The target is protein-L-isoaspartate O-methyltransferase from the Microgenomates group.

Target sequence: MTTREEMLETIRRYGVVDERVLAVLAGVDRAKFIAKEWKGVAYEDRPIPIGHEQTISQPYTVARMIELLVQSAKFIVQSSKVLEIGTGSGWQTGILAKLFAQVYSVEVIPELAERAGEILGKLKVQNAKLKVGDGKEGWREFAPYDGIICGANAQEAPRAWGDESKGGDEMGEF

Starting antibody Fv, numbered sequentially along each chain: VH: EVQLQESGPGLVKPGGSLSLSCAASGFTFSDYDMSWVRQTPERGLEWVAYIDDDGDTTYAPSTVKGRFTVSRDNAKNTLYLQMNSLTSEDTAVYYCAASDGFWIFIFFYWGQGTLVTVSS VL: DIQMTQSPASLSASVGDRVTITCRASENVYFLLAWYQQKPGKSPKLLVYNADTLQEGVPSRFSGSGSGTDFSLTISSLQPEDFATYYCQHAFTQPVTFGSGTKLEIK

Backbone model:
């Protein structure tokens, strides 16, 4: 059975070296965002089902995307706000909330947004706002953002994201 | 306002068993991971059991694994520790402790402690 | 298991002194380190978590620092109520472990 320490070692071995990112991944427990029947494999470096035909993303992918976002920013991370497209389980949202001043997260599937909000609320995360909506529309009310991050399945950066970003999203073209 | 209160002290002969409970109030018990930590002058503080907020995941270190079983009842706001096959090395003050889940293994609240004595 | 080595084991100081105690982890624990205060006959009380974050209600004369393997707790101006035993604890991986303690005594 894979441990959290082994998960972090795998992520490091694959090339993630930013100690702030690694420490926050260590501290924000992935198992809290996973259904009971899957908790025994929570720290394996693979996607895990979270219902509604969605997954909590592979740990390496989450770590690498956040590392790229942090490295591309010349701003003070603690004073910055970011837009997340695809709340999913809420795990990445929780990690972003520990790194950035404000997180705005858009989820198209209402049931996932509600569950993620419930978990983040239980964990006392106060600097993340969630919205049910079309990720292609962004969240213009709180624009501009210091960075934009999205899931691995994003095909193209929507025009709305370009208008909302101060310097473009390093991860928005996956 | 936050209160964790362990069951009263216990005296047990070697090889015996003892159950501890910890009653919680003043916070939302089901939001917190819970642990048992014991203390002796010689060995200091030792983490001996963990249970997550839903009761789905438990842990016990090798020193007590197979002998100690942790459980919780979120409807009763109560944490339990079943201790079997006790030896004199299990004599300690036992604390229940609460972690707020976001920073796991940080013990934000502690009980008053209860003395368990294992002697012949 | 990760060993936590505290030093000194005991320390004598006067009210008003600046005191620093140290904690060394045998392996990298990142910033996942906590400090607890324990007075005789009482349970431990959280002072600092994540190496340098003060718990709510803890006086500002307490501060924590460090990352990786080397950590310290500083009391900038010692008060009479600060005479106690102090423990560090890593929060990185199971099993979590504590240091052996530093007893701070009045001189």
């Amino acid at each position: 059975m894979t441990t959290r320490e082994e998960m972090l070692e795998t992520i490091r071995r694959y090339g993630v070296v930013d100690e702030r990112v690694l420490a926050v991944l260590a501290g924000v427990d992935r198992a809290k965002f996973i259904a009971k029947e899957w908790k025994g494999v929570a720290y394996e470096d693979r996607p895990i089902p979270i219902g509604h035909e969605q997954t909590i993303s592979q740990p390496y992918t989450v770590a690498r995307m956040i590392e790229l976002l942090v490295q591309s920013a010349k701003f003070i991370v603690q004073s910055s706000k970011v837009l997340e497209i695809g709340t999913g389980s809420g795990w990445q949202t929780g990690i972003l909330a520990k790194l950035f001043a404000q997180v705005y997260s858009v989820e198209v599937i209402p049931e996932l947004a509600e569950r993620a909000g419930e978990i983040l609320g239980k964990l006392k995360v106060q600097n993340a706002k969630l919205k049910v909506g079309d990720g292609k529309e962004g969240w213009r009310e709180f624009a501009p953002y210091d960075g934009i991050i999205c899931g691995a399945n994003a095909q193209e950066a929507p025009r709305a994201w370009g208008d909302e970003s101060k310097g473009g999203d390093e991860m928005g073209e996956f | 306002e936050v209160q964790l209160q362990e069951s009263g002290p216990g005296l047990v002969k070697p090889g015996g068993s003892l159950s501890l409970s910890c009653a919680a109030s003043g916070f939302t018990f089901s939001d917190y991971d819970m642990s048992w930590v014991r203390q002796t002058p010689e060995r200091g503080l030792e983490w001996v059991a963990y249970i997550d907020d839903d009761g789905d995941t438990t842990y016990a270190p090798s020193t007590v694994k197979g002998r100690f079983t942790v459980s919780r009842d979120n409807a009763k706001n109560t944490l339990y520790l079943q201790m079997n096959s006790l030896t004199s090395e299990d004599t300690a003050v036992y604390y229940c402790a609460a972690s707020d889940g976001f920073w796991i293994f940080i013990f934000f609240y502690w009980g008053q402690g209860t003395l368990v004595t294992v002697s012949s | 298991d990760i060993q936590m080595t505290q030093s000194p084991a005991s320390l004598s100081a006067s009210v008003g002194d600046r005191v620093t105690i140290t904690c060394r982890a045998s392996e990298n624990v990142y910033f996942l380190l906590a400090w607890y205060q324990q007075k005789p006959g009482k349970s431990p009380k959280l002072l600092v978590y994540n190496a340098d974050t003060l718990q709510e209600g803890v006086p500002s004369r307490f501060s924590g620092s460090g990352s990786g393997t080397d950590f310290s707790l500083t009391i900038s101006s010692l008060q009479p109520e600060d005479f106690a035993t102090y423990y560090c604890q890593h929060a990185f991986t199971q099993p979590v472990t504590f240091g052996s303690g530093t007893k701070l005594e009045i001189k």

Every structure and outcome here is a model's prediction, and none has been tested in the lab.

## Mutant 1: CDR-H2 and CDR-L1

VH D52Y with VL L32Y is worth a look, because the pair sharply impaired predicted binding. VH D52 had formed a salt bridge with target K39, and VL L32 had rested against target A26. The mutant could not be placed reliably on the target, so neither tyrosine could be judged separately.

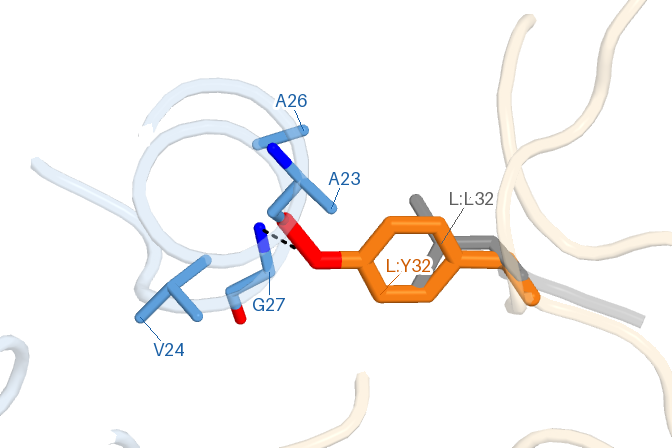
VL L32Y beside target A23, V24, A26 and G27, with the old side chain gray, the new one orange and the target blue. Throughout, dashed lines are the polar contacts of just the one model drawn; the text goes by what most predictions agree on, which may be fewer bonds.

## Mutant 2: CDR-H1, CDR-L1 and CDR-L3

For VH D31L, VL Y30H and VL T93N, the computed verdict was strongly unfavorable. VH D31 had paired with target K124, while VL Y30 had hydrogen-bonded to target R12 and covered E19, L22 and A23. VL T93 had only grazed target E5. No dependable complex emerged to show which change mattered.

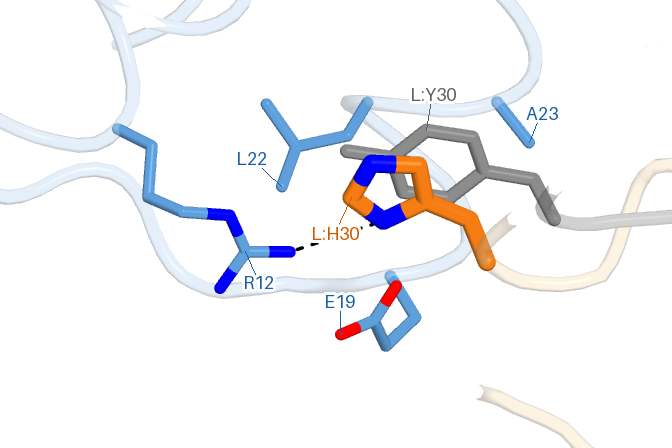
VL Y30H with target R12, E19, L22 and A23.

## Mutant 3: CDR-L3

With VL F92L and VL Q94E included, the binder was predicted to outbind the running best by a wide margin. The phenylalanine had lain against target E5, L8 and A26. The smaller leucine kept E5 and gained a backbone hydrogen bond with target R4, while VL E94, where glutamine had made no lasting contact, brushed target T3.

VH F105 also reached target R4, so less bulk may have let the loops settle differently. Both edits were carried forward.

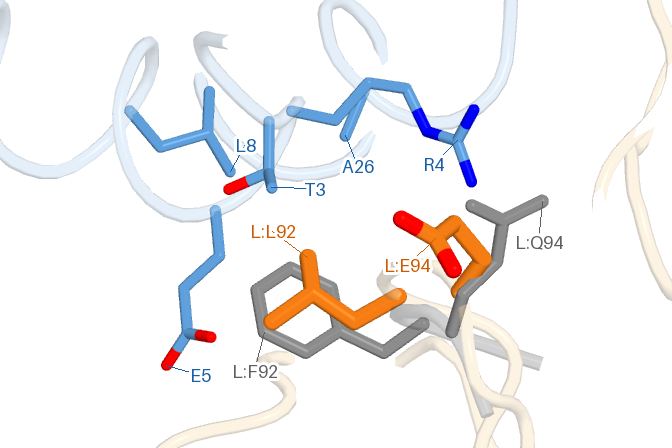
VL F92L and Q94E with target T3, R4, E5, L8 and A26.

## Mutant 4: across VH

Taken together, VH D33N, D56T and F102H appeared to disfavor binding heavily in the model. They removed the charge pairing VH D33 with target K32, the aspartate beside target K36 and K39, and a nonpolar ring against target V28, K98 and V125. The resulting structure was too uncertain to reveal new contacts.

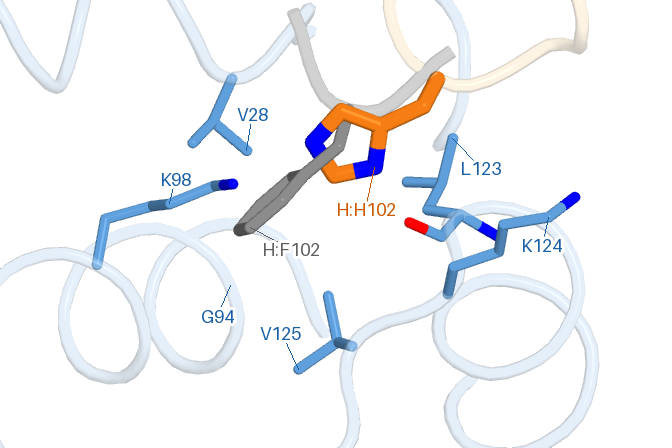
VH F102H with target V28, K98, L123 and V125.

## Mutant 5: CDR-H3 and CDR-L3

VH I104P, VH F105E and VL L92W merit a look, because they greatly weakened predicted binding. The isoleucine had nestled against target R4 and D29, whereas proline only skimmed R4 and G27. Tryptophan restored the old contacts with target L8 and A26 but lost the backbone bond with R4. A new salt bridge from VH E105 to target R4 apparently could not compensate.

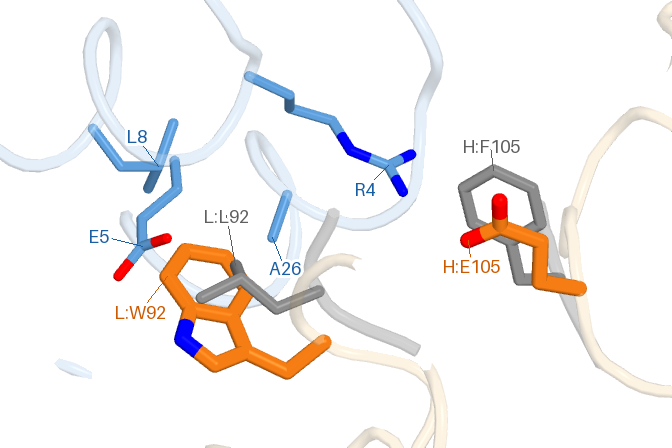
VL L92W and VH F105E with target R4, E5, L8 and A26.

## Mutant 6: CDR-H3

Looking at VH G101L, F102L and I104L, the predicted verdict was very unfavorable. VH L101 leaned on target K32, K122 and L123, where glycine had made scant contact. VH L102 kept target V28 and K98 and traded V125 for L123, and VH L104 retained target R4 and D29. These contacts did not explain the drop.

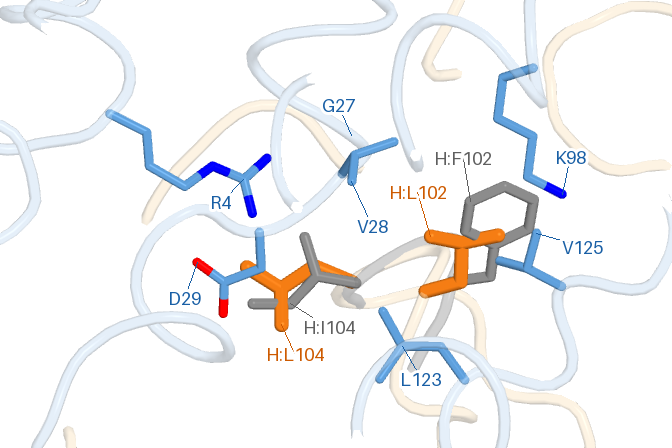
VH F102L and I104L with target R4, V28, D29, K98 and L123.

## Mutant 7: CDR-H3, CDR-L1 and CDR-L3

As long as it carried VH F102W, VL F31M and VL T93H, the binder was expected to fall far short of the running best. Tryptophan lost target V28, and methionine shifted from target A23 toward E19. Histidine gained a hydrogen bond to target E5, but the lost nonpolar contacts may have counted for more.

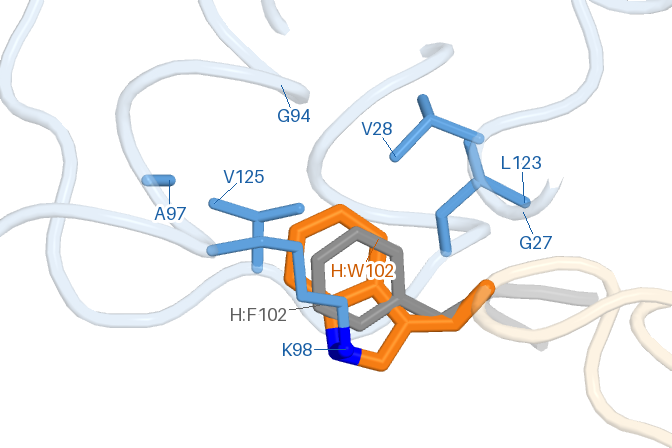
VH F102W with target V28, K98, L123 and V125.

## Mutant 8: CDR-H3 and CDR-L1

As a pair, VH I104Q and VL E27A appeared to work strongly against modelled binding. Glutamine hydrogen-bonded to target R4 and D29, which isoleucine had simply lain against, and alanine removed a negative charge near target E5. Both looked helpful, so the contacts left the result unexplained. One possibility is that the hydrogen bonds did not repay the cost of stripping water from glutamine.

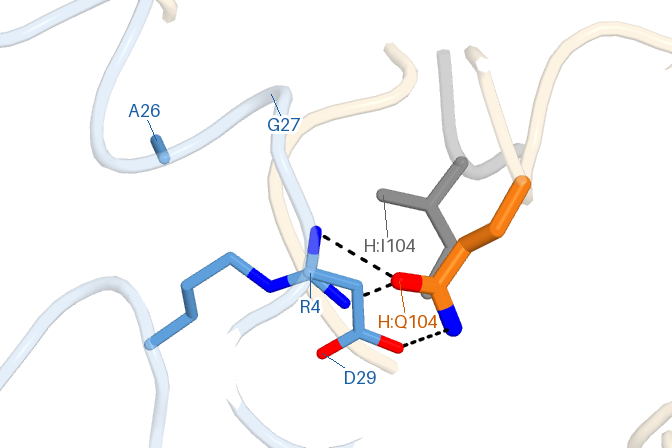
VH I104Q with target R4, A26, G27 and D29.

## Mutant 9: CDR-H3

VH G101L, F102R and I104L deserve attention, because together they improved predicted binding. Arginine left the phenylalanine's site by target V28 and V125, made a backbone hydrogen bond with target K98 and lay along K124, despite their like charges. VH L101 again met target K32, K122 and L123, and VH L104 added a backbone-to-backbone bond with target G27. Target K124 swapped its salt bridge from VH D31 to VH D100.

Only VH position 102 differed from mutant 6, so arginine in place of leucine accounted for the reversal, perhaps by letting the loop sit differently. All three edits were kept.

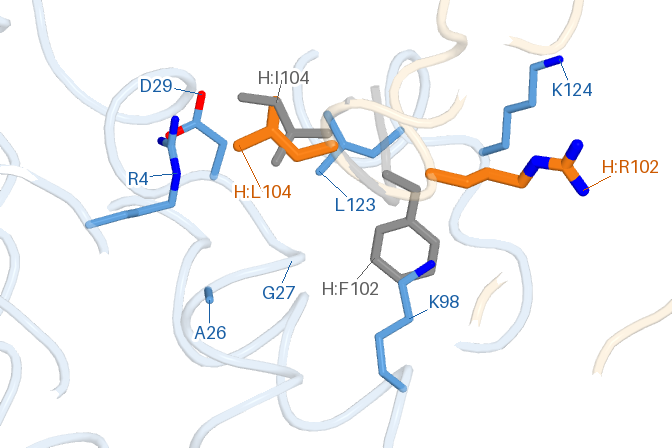
VH F102R and I104L with target R4, G27, D29, K98 and K124.

## Mutant 10: CDR-H3 and CDR-L1

On VH L104E, VH F105W and VL Y30K, the computed verdict was decidedly unfavorable, and no trustworthy binding arrangement was found. Glutamate replaced a leucine lying by acidic target D29, and tryptophan enlarged the ring at target R4. Lysine replaced a ring covering target L8, E19, L22 and A23. Any of these might have disturbed the fit.

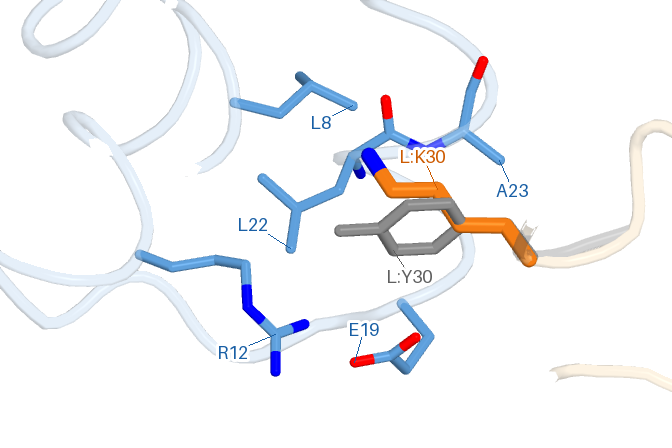
VL Y30K laid onto the earlier design's pose, with target L8, R12, E19, L22 and A23.

## Mutant 11: CDR-H2, CDR-L1 and CDR-L3

With VH D53I, VL F31Y and VL E94Q, the binder was predicted to badly underperform the running best. VH D53 had formed salt bridges with target K32 and K122, and VL E94 had by now paired with target R4. Neither neutral replacement held a contact, suggesting that these basic residues suit acidic partners. Tyrosine also kept target A23 but lost R20 and V24.

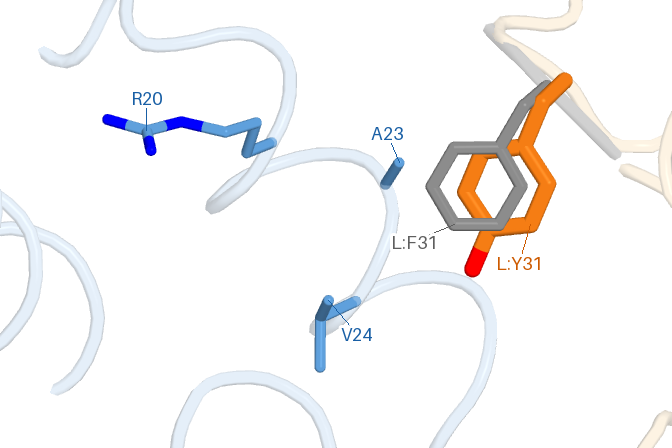
VL F31Y with target R20, A23 and V24.

## Mutant 12: CDR-H2 and CDR-H3

Taken together, VH D52Y, D54Y and R102S appeared to favor binding in the model. The aspartates gave up salt bridges with target K39 and K122, respectively. VH Y52 made only glancing contact, but VH Y54 hydrogen-bonded to target D29 and lay against A31, K32 and K39, whose methyl group and long lysine stems suit an aromatic ring.

Serine kept the backbone bond with target K98 while removing the positive charge beside K124. Credit could not be divided, though D52Y, also present in mutant 1, was tolerated here. All three edits were carried forward.

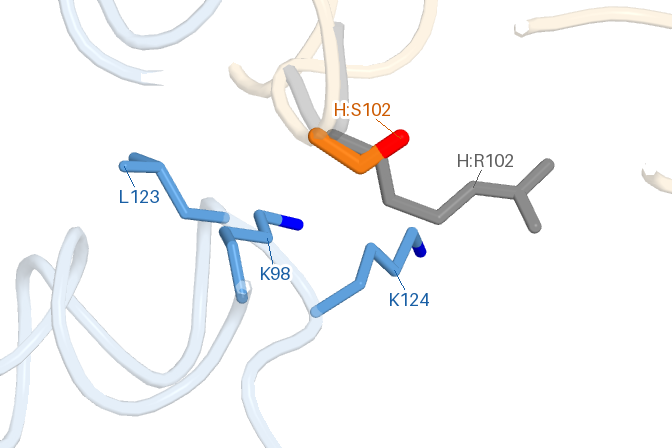
VH R102S with target K98, L123 and K124.

## Mutant 13: CDR-H3, CDR-L1 and CDR-L3

VH L104V, VL N28H and VL L92Y are worth examining, because they impaired predicted binding. Histidine preserved the hydrogen bond to target E19, but the shorter valine no longer reached target R4. Tyrosine traded the backbone bond with R4 for a hydrogen bond to target R12, and VL E94 lost its salt bridge with R4. This retreat from R4 was a plausible cause.

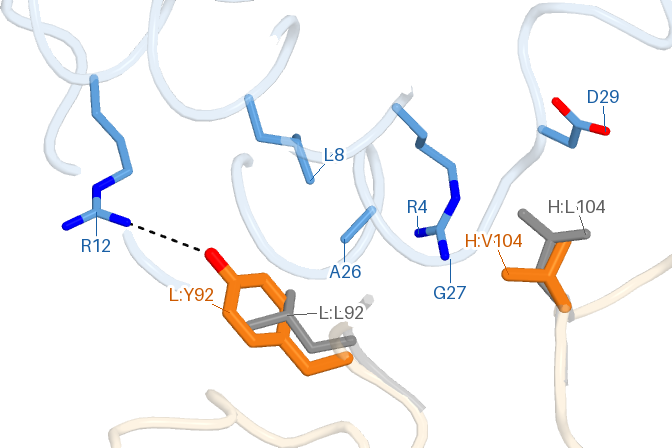
VH L104V and VL L92Y with target R4, R12, A26, G27 and D29.

## Mutant 14: CDR-H2 and CDR-L1

Looking at VH Y52F and VL F31N, the modelled verdict was strongly unfavorable. Phenylalanine made the same faint contacts as VH Y52. Asparagine, however, only grazed target A23, where the ring had spanned R20, A23 and V24. That uncovered helix surface may explain the loss, although VH Y54 also lost its hydrogen bond to target D29.

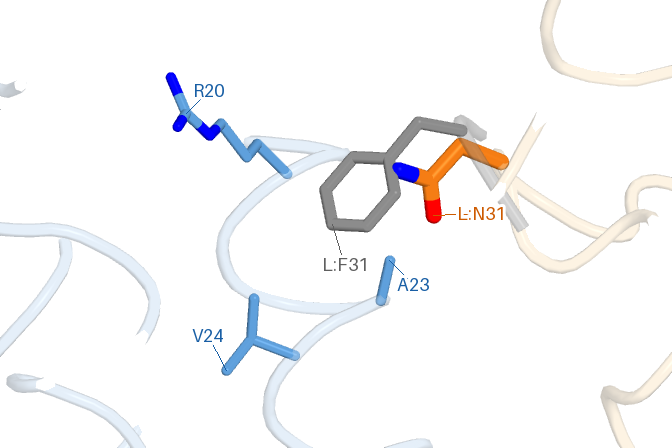
VL F31N with target R20, A23 and V24.

## Mutant 15: CDR-H2 and CDR-L1

Given VH D53T, VL Y30M and VL F31H, the binder was expected to trail the running best by a long way. The edits removed an acidic partner of target K32 and replaced both rings lying on the target helix from E19 to V24. The model settled on no reliable complex, leaving the separate costs unknown.

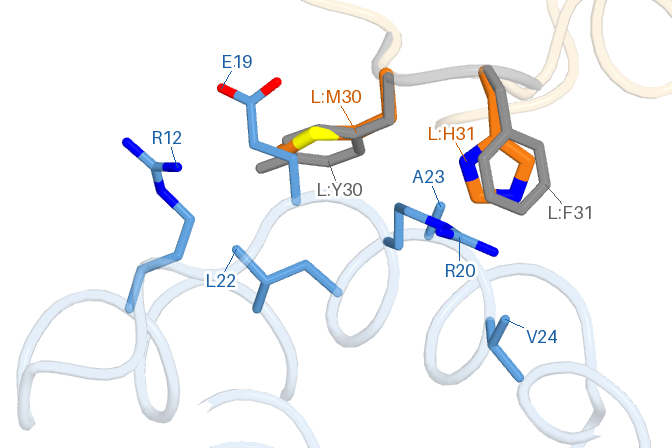
VL Y30M and F31H laid onto the earlier design's pose, with target E19, R20, L22, A23 and V24.

## Mutant 16: CDR-L1 and CDR-L3

In combination, VL Y30R and E94D appeared highly detrimental to predicted binding. Arginine kept the tyrosine's contacts with target L22 and A23 and formed a salt bridge with E19, but brought its charge close to target R12. Aspartate, one carbon shorter than glutamate, lost the salt bridge with target R4. Repulsion and lost reach may both have contributed.

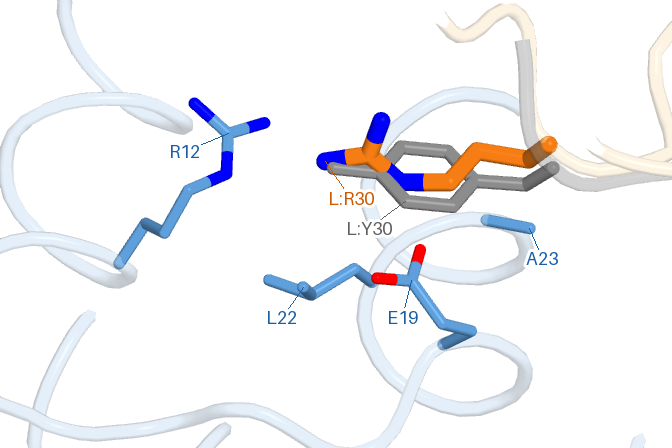
VL Y30R with target R12, E19, L22 and A23.

## Mutant 17: CDR-H3 and CDR-L1

VH D100R, VH L101D and VL L32V are worth a look, because they severely reduced predicted binding. Arginine put a positive charge where aspartate had met target K124, aspartate replaced the leucine against target K32, K122 and L123, and valine shortened the side chain at target A23. No credible complex was obtained to tell these effects apart.

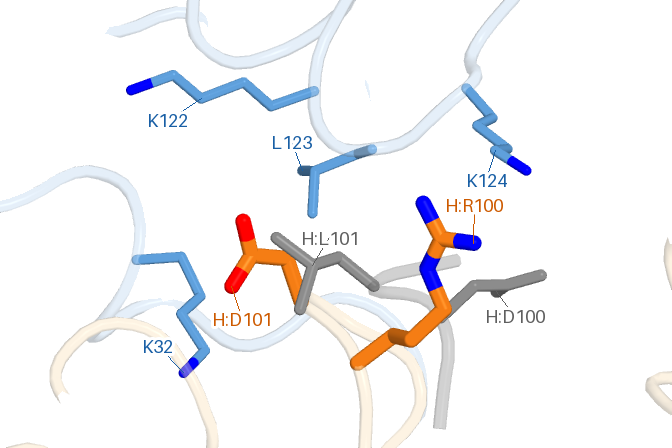
VH L101D and D100R with target K32, K122, L123 and K124.

## What the predictions favor

The best design overall was mutant 12, with a confidently modelled interface and far better predicted binding than the start. It carried VH D52Y, D54Y, G101L, F102S and I104L, plus VL F92L and Q94E.

Final sequence: VH: EVQLQESGPGLVKPGGSLSLSCAASGFTFSDYDMSWVRQTPERGLEWVAYIYDYGDTTYAPSTVKGRFTVSRDNAKNTLYLQMNSLTSEDTAVYYCAASDLSWLFIFFYWGQGTLVTVSS VL: DIQMTQSPASLSASVGDRVTITCRASENVYFLLAWYQQKPGKSPKLLVYNADTLQEGVPSRFSGSGSGTDFSLTISSLQPEDFATYYCQHALTEPVTFGSGTKLEIK

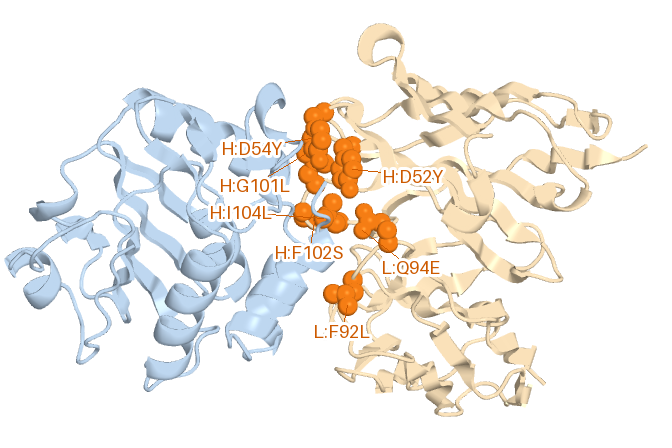
The final complex, with the target pale blue, the binder pale orange and side chains that differ from the start as orange spheres.

Because edits came in groups, most preferences are inferences. Around target K32, K122 and K124, the predictions favored acids at VH 33, 53 and 100, alongside tyrosine at VH 54 and leucine at VH 101. VH 102 did best with serine or arginine making a backbone bond with target K98, next to VH W103 against target V24, G27 and K98.

Near target R4, they favored leucine at VH 104 and VL 92, and a glutamate at VL 94 long enough for a salt bridge. The target helix from E19 to V24 was best covered by VL Y30 and F31.

The predictions argued against replacing those two rings, removing the acids facing target K32, or putting bulky aromatics at VL 92 or polar side chains at VH 104. An extra hydrogen bond or salt bridge was repeatedly not enough when the surrounding contacts suffered.